Biochemist: The target is a DUF124 domain-containing protein from Reyranella sp.: MQYLGALRGEGTLVGSDGQSFGHVDYDIDGFVSHTKEVVGSGELQMPPEALDLAFGRTDLVLQTEGGLSLALRFSGKRLANGSGAAHVDITAGLPPRQKWRRR

The starting design is an 82-residue helical minibinder: NLEELLEEARRRAPSGAARYEFRRKLRKIMRGVHEGEYPSEEARERVIREYERELAREYPSLAEIFRRAAEAFIRDERAARQ

A model of the two together, with the target as the first chain:
């Protein structure tokens, strides 16, 4: 597994039914998997009420201000009652390996 | 390898909070190593040991996995820079 770096920013979380869960801040890490796919994991920060409605859905997309559409799923349990933070796995939409910054 | 260690940590974490703390600490190490933010290997190793001790106090099943994952990541980063 090769680490590609982090992507941080803002966006909007939406479902396939067109429901918007509003504004989110994201902070994710990108990797190249054994299958040579770019995958990711990280965190969202969003209003707790919106997170309550979105948590557990499998049809979520994060539309970033930078123009990415990231398919994602929440991974694990809610961290705390009333928390707006959640861990996510990114399953599609990340930039190809060569677009990530390298030192 | 790192992927196996991450899967083992997912399986052995006793709670969502434990998994969150493990990943939060590991992400800090990964980013510091990737960005070249540690002034020395000694400084990096000190931080890894501090995080391992913190995990050992509350989530002992994850502490050894954490050190091994950090070491595996550092090996992967070194290989990728060739």
């Amino acid at each position: 597994m090769q680490y590609l770096g982090a992507l941080r920013g803002e966006g909007t979380l939406v479902g396939s039914d067109g429901q918007s869960f509003g504004h989110v801040d994201y902070d994710i890490d990108g990797f190249v998997s054994h299958t040579k796919e770019v995958v990711g994991s990280g965190e969202l920060q969003m209003p707790p009420e919106a997170l309550d409605l979105a948590f557990g859905r499998t049809d979520l997309v994060l539309q970033t201000e930078g123009g990415l559409s990231l398919a994602l799923r929440f991974s694990g349990k809610r961290l705390a009652n009333g928390s707006g933070a959640a861990h996510v796995d990114i399953t599609a939409g990340l930039p190809p390996r060569q677009k990530w910054r390298r030192r | 390898n790192l992927e196996e260690l991450l899967e083992e940590a997912r399986r052995r974490a006793p709670s969502g909070a434990a998994r969150y703390e493990f990943r939060r600490k590991l992400r800090k190490i990964m980013r510091g190593v990737h960005e070249g933010e540690y002034p020395s290997e000694e400084a990096r190793e000190r931080v890894i040991r501090e995080y391992e001790r913190e995990l050992a106090r509350e989530y002992p099943s994850l502490a050894e996995i954490f050190r091994r994952a950090a070491e595996a990541f550092i090996r992967d980063e070194r290989a990728a820079r060739q």

Where do they meet?

Structural biologist: Mainly along the binder's second helix, which lies across target strands bearing Tyr3, Phe31 and the acidic Asp27, Asp29 and Glu43. All structures and effects here are computational predictions, not measurements.

Biochemist: Binder Arg19, in helix 2, grazes target Ser75, Gly76 and His87. Is binding better with Arg19 to Leu?

Structural biologist: Yes, predicted binding is better, making this the current lead. Leucine holds no steady contact, but binder Tyr20 gains target Ala85, and binder Arg23 switches its hydrogen bond from target Ser41 to Ser75. The benefit may be indirect.

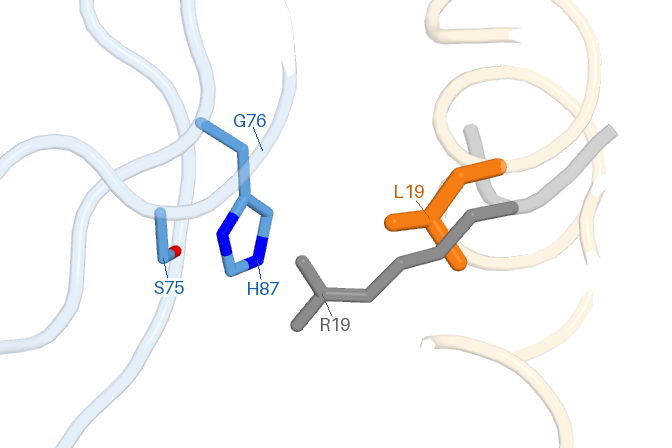
Arg19 to Leu near target Ser75, Gly76 and His87, with the old side chain gray, the new orange and target residues blue. In every panel, a dashed line is a polar contact in that particular model; a bond that most other predictions lack is treated as absent in the text.

Biochemist: Binder Arg31, in helix 2, touches target Ala6 and forms salt bridges with Asp27 and Asp29, near the like-charged Arg8. Does Arg31 to His enhance affinity?

Structural biologist: No, predicted affinity is diminished. Histidine hydrogen-bonds to target Arg8 but, shorter and mostly neutral, loses the salt bridges, which probably matter more.

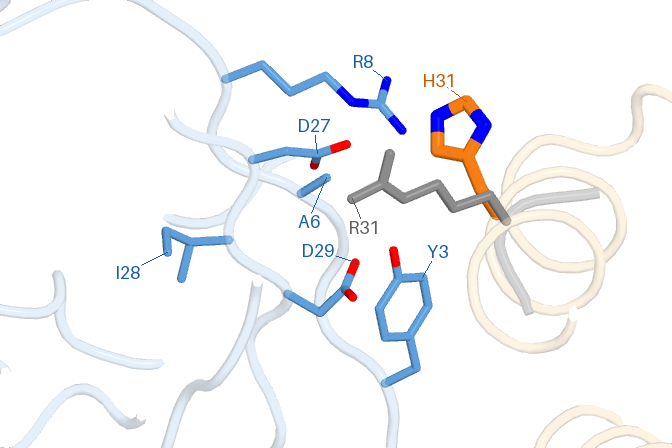
Arg31 to His near target Arg8, Asp27 and Asp29.

Biochemist: Binder Arg10, in helix 1, has no steady partner, while Arg23 hydrogen-bonds to target His87 and the Ser75 backbone. Is binding tighter or looser with Arg10 to Lys plus Arg23 to Phe?

Structural biologist: Tighter in the model, so both carry forward. Lysine forms a salt bridge with target Asp89, and phenylalanine rests against His87. Either could help; this step cannot separate them.

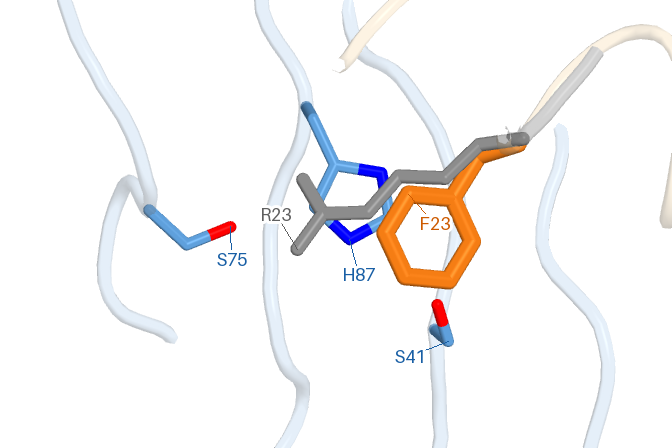
Arg23 to Phe near target Ser41, Ser75 and His87.

Biochemist: Binder Arg44, in helix 3, makes no lasting target contact. Does Arg44 to Gln make the binder less effective?

Structural biologist: No, it is predicted to be about equally effective, and the current lead stays. Glutamine is also clear of the target.

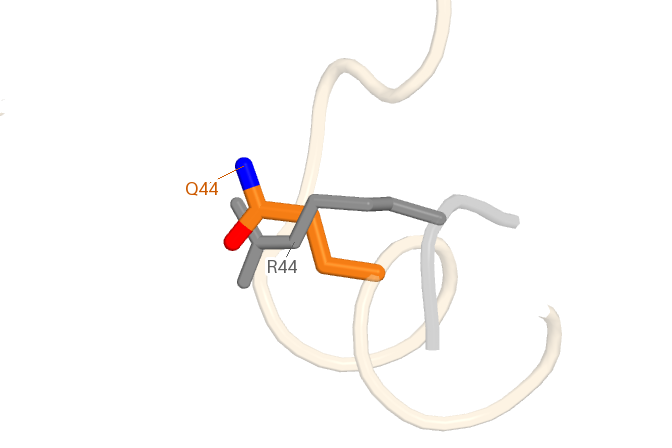
Arg44 to Gln, with no target residue close enough to draw.

Biochemist: Binder Lys10 pairs with target Asp89. What happens with Lys10 to Ser?

Structural biologist: Predicted binding deteriorates. Short, uncharged serine loses the salt bridge, suggesting that lysine contributes in its own right.

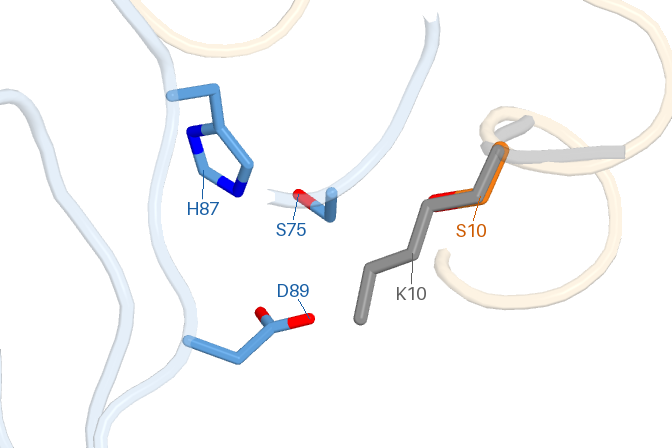
Lys10 to Ser near target Ser75, His87 and Asp89.

Biochemist: Is binding better with Lys10 to Leu, at that same Asp89 contact?

Structural biologist: No, it is computed to be worse. Leucine only brushes target Ser75. Hydrophobic bulk apparently cannot replace a charge placed to meet the aspartate.

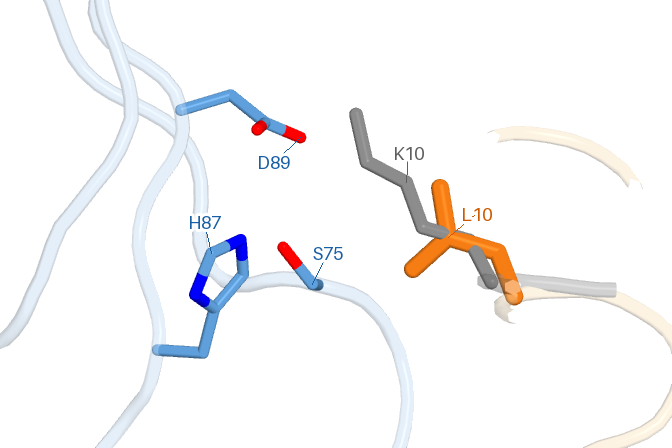
Lys10 to Leu near target Ser75, His87 and Asp89.

Biochemist: Binder Tyr20, in helix 2, hydrogen-bonds to target Glu43 and lies against Leu79 and Ala85. Does Tyr20 to Val enhance affinity?

Structural biologist: Yes, predicted affinity is greatly enhanced, and this becomes the current lead. Valine nestles against target Ala85 and Ala86. Binder Arg24 now pairs with Glu43, Leu19 reaches His87, and Lys10 touches Ser75. Removing the large ring probably lets the helix seat more closely.

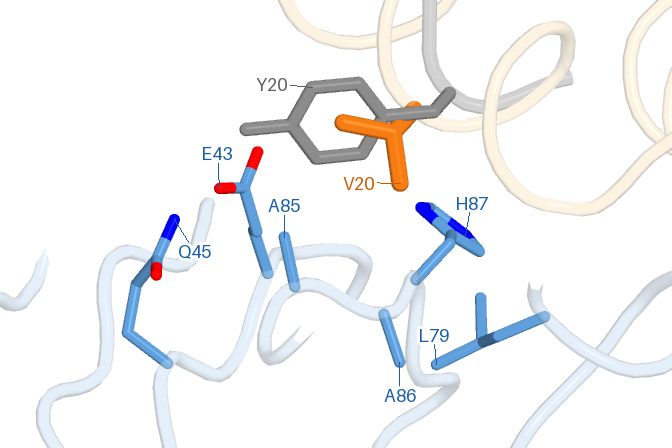
Tyr20 to Val near target Glu43, Leu79, Ala85 and Ala86.

Biochemist: Binder Val20 sits on those alanines. Tighter or looser with Val20 to Ser?

Structural biologist: Looser, by prediction. Serine only skims target Glu43 and Leu79, and binder Arg27 loses its salt bridge to Glu43. Smallness alone seems insufficient; the alanines likely want a nonpolar partner.

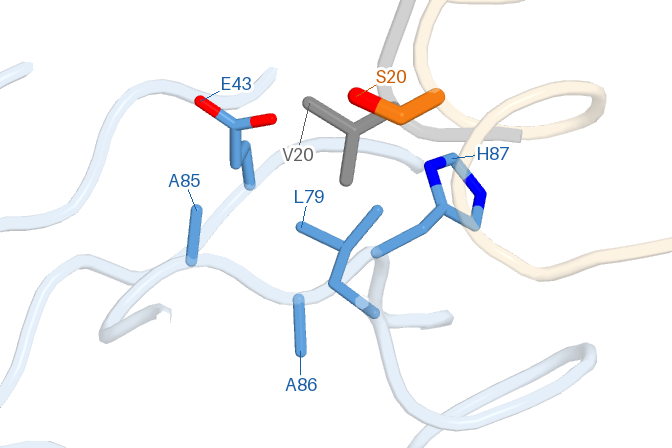
Val20 to Ser near target Glu43, Leu79, Ala85 and Ala86.

Biochemist: Binder Leu19 rests on target His87, and Glu77, in helix 4, grazes target Tyr3. Is the binder less effective with Leu19 to Tyr plus Glu77 to Thr?

Structural biologist: Yes, less effective in the model. Tyrosine keeps His87 and threonine has no steady partner. Binder Val20 leaves the alanines, and binder Glu7 nears the like-charged target Asp89. The ring may shift the helix, though either change could be responsible.

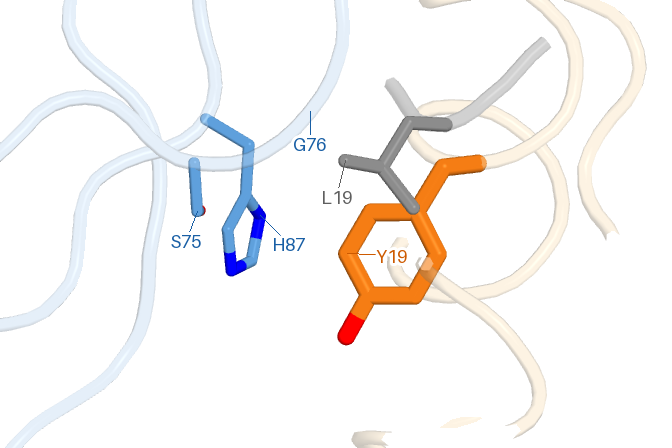
Leu19 to Tyr near target Ser75, Gly76 and His87.

Biochemist: Binder Arg31 still bridges target Asp27 and Asp29. What happens with Arg31 to Ser?

Structural biologist: Binding is expected to deteriorate. Serine merely brushes target Tyr3. Binder Arg27 picks up Asp29, but that apparently cannot repay the lost salt bridges.

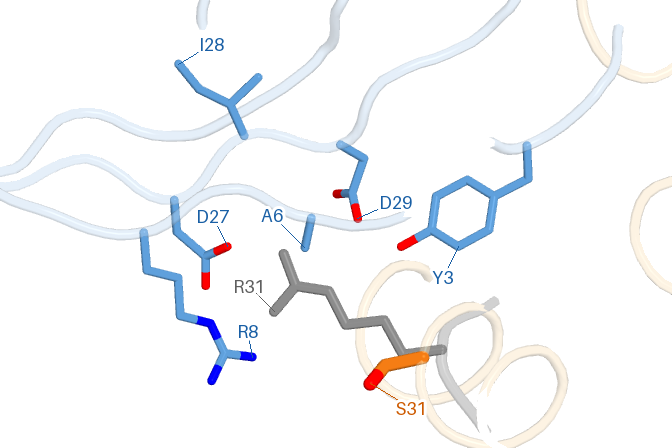
Arg31 to Ser near target Tyr3, Asp27 and Asp29.

Biochemist: Binder His34, in helix 2, leans on target Tyr3. Is binding better with His34 to Tyr?

Structural biologist: No, it is predicted to be about the same, so histidine stays. Tyrosine keeps Tyr3 and adds target Arg102, without evident benefit. Either ring seems to serve.

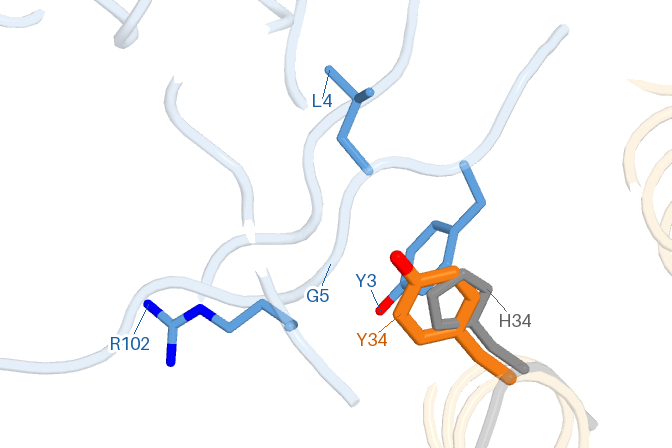
His34 to Tyr near target Tyr3 and Arg102.

Biochemist: Binder Phe73, in helix 4, also touches target Tyr3. Does Phe73 to Leu enhance affinity?

Structural biologist: No, computed affinity is diminished. Leucine loses Tyr3, though binder Met30 moves onto it, and Val20 loses target Ala85. Leucine may lack the reach of the ring.

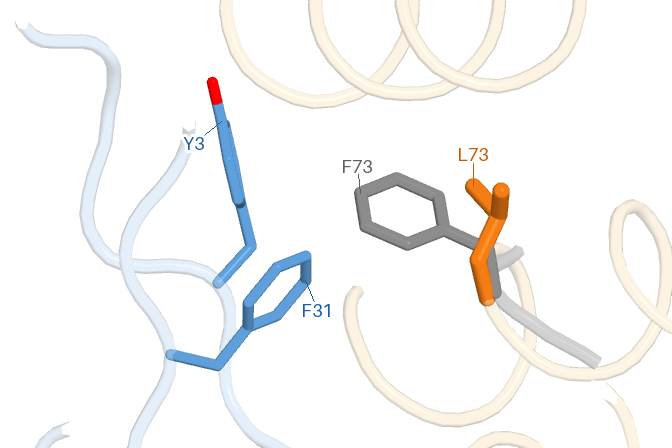
Phe73 to Leu near target Tyr3 and Phe31.

Biochemist: Tighter or looser with Phe73 to Met, at that same Tyr3 contact?

Structural biologist: Predicted looser. Methionine makes no steady contact either, and binder Met30 again fills in. Both results suggest that aromatic packing matters here beyond plain hydrophobicity.

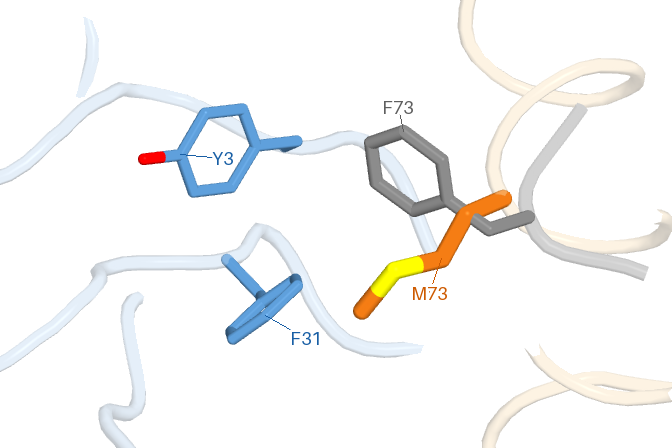
Phe73 to Met near target Tyr3 and Phe31.

Biochemist: Binder Leu19 lies against target His87. Does Leu19 to Phe, alone, make the binder less effective?

Structural biologist: Yes, less effective by prediction. The ring keeps His87, but binder Val20 loses both alanines and Glu7 approaches target Asp89, just as with tyrosine. An aromatic here probably disturbs the neighboring fit.

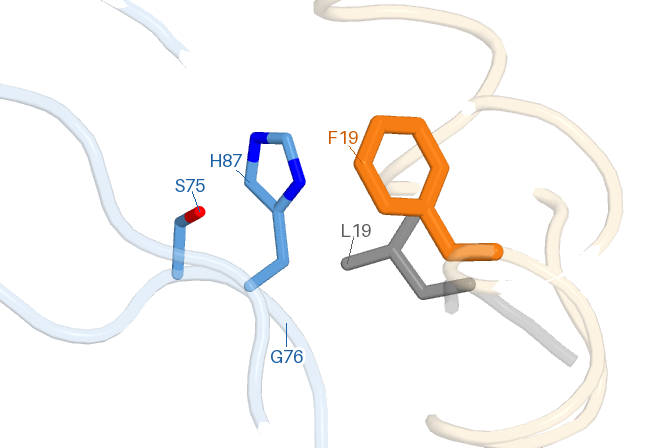
Leu19 to Phe near target Ser75, Gly76 and His87.

Biochemist: Binder Glu3, in helix 1, touches target Met1 and His34, while Ala13, in a loop, has no steady partner. What happens with Glu3 to Tyr plus Ala13 to Met?

Structural biologist: Modelled binding deteriorates. Tyrosine keeps target Met1 but loses target His34, binder Leu2 lets go of Met1, and the new methionine finds no partner. Those losses may explain it, but neither change is isolated.

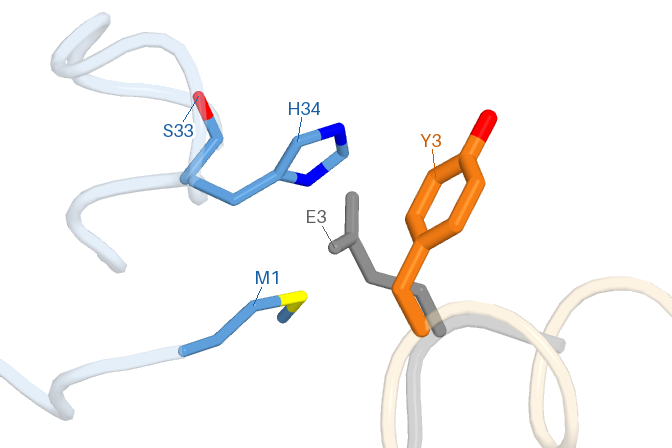
Glu3 to Tyr near target Met1, Ser33 and His34.

Biochemist: Binder Leu19 contacts target His87, and Arg31 contacts Ala6, Asp27 and Asp29. Is binding better with Leu19 to Asp plus Arg31 to Lys?

Structural biologist: No, it is predicted to be far worse. Aspartate trades His87 for a hydrogen bond to the target's Lys77 backbone, and binder Val20 loses Ala86. The new lysine misses both target aspartates yet stays near Arg8. Both ends of the contact probably suffer, though the blame cannot be divided.

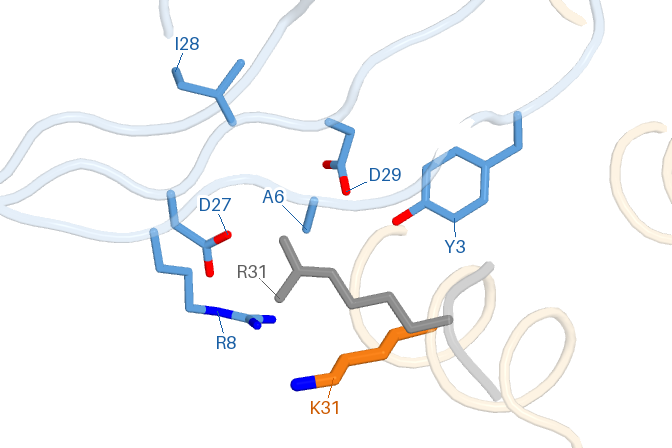
Arg31 to Lys near target Arg8, Asp27 and Asp29.

Biochemist: Which design is best overall?

Structural biologist: The one carrying Arg10 to Lys, Arg19 to Leu, Tyr20 to Val and Arg23 to Phe. It is predicted to bind far better than the start, with a confidently modelled interface: NLEELLEEAKRRAPSGAALVEFFRKLRKIMRGVHEGEYPSEEARERVIREYERELAREYPSLAEIFRRAAEAFIRDERAARQ

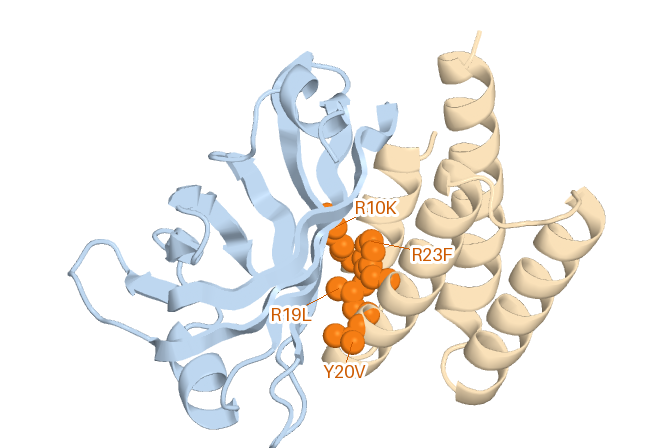
The final complex, with the target pale blue, the binder pale orange and the changed side chains as orange spheres.

Biochemist: What does this target want from a binder?

Structural biologist: The predictions favor compact, nonpolar Val20 against target Ala85 and Ala86, with Leu19 and Phe23 on His87, although Phe23 is never tested alone. They favor positive partners for the target's acids: Lys10 for Asp89, Arg24 and Arg27 for Glu43, and Arg31 for Asp27 and Asp29. Target Tyr3 suits rings, with Phe at binder position 73 and His or Tyr at 34. They disfavor aromatics at 19, tyrosine or serine at 20, aliphatic replacements at 73, and giving up the salt bridges at 10 and 31.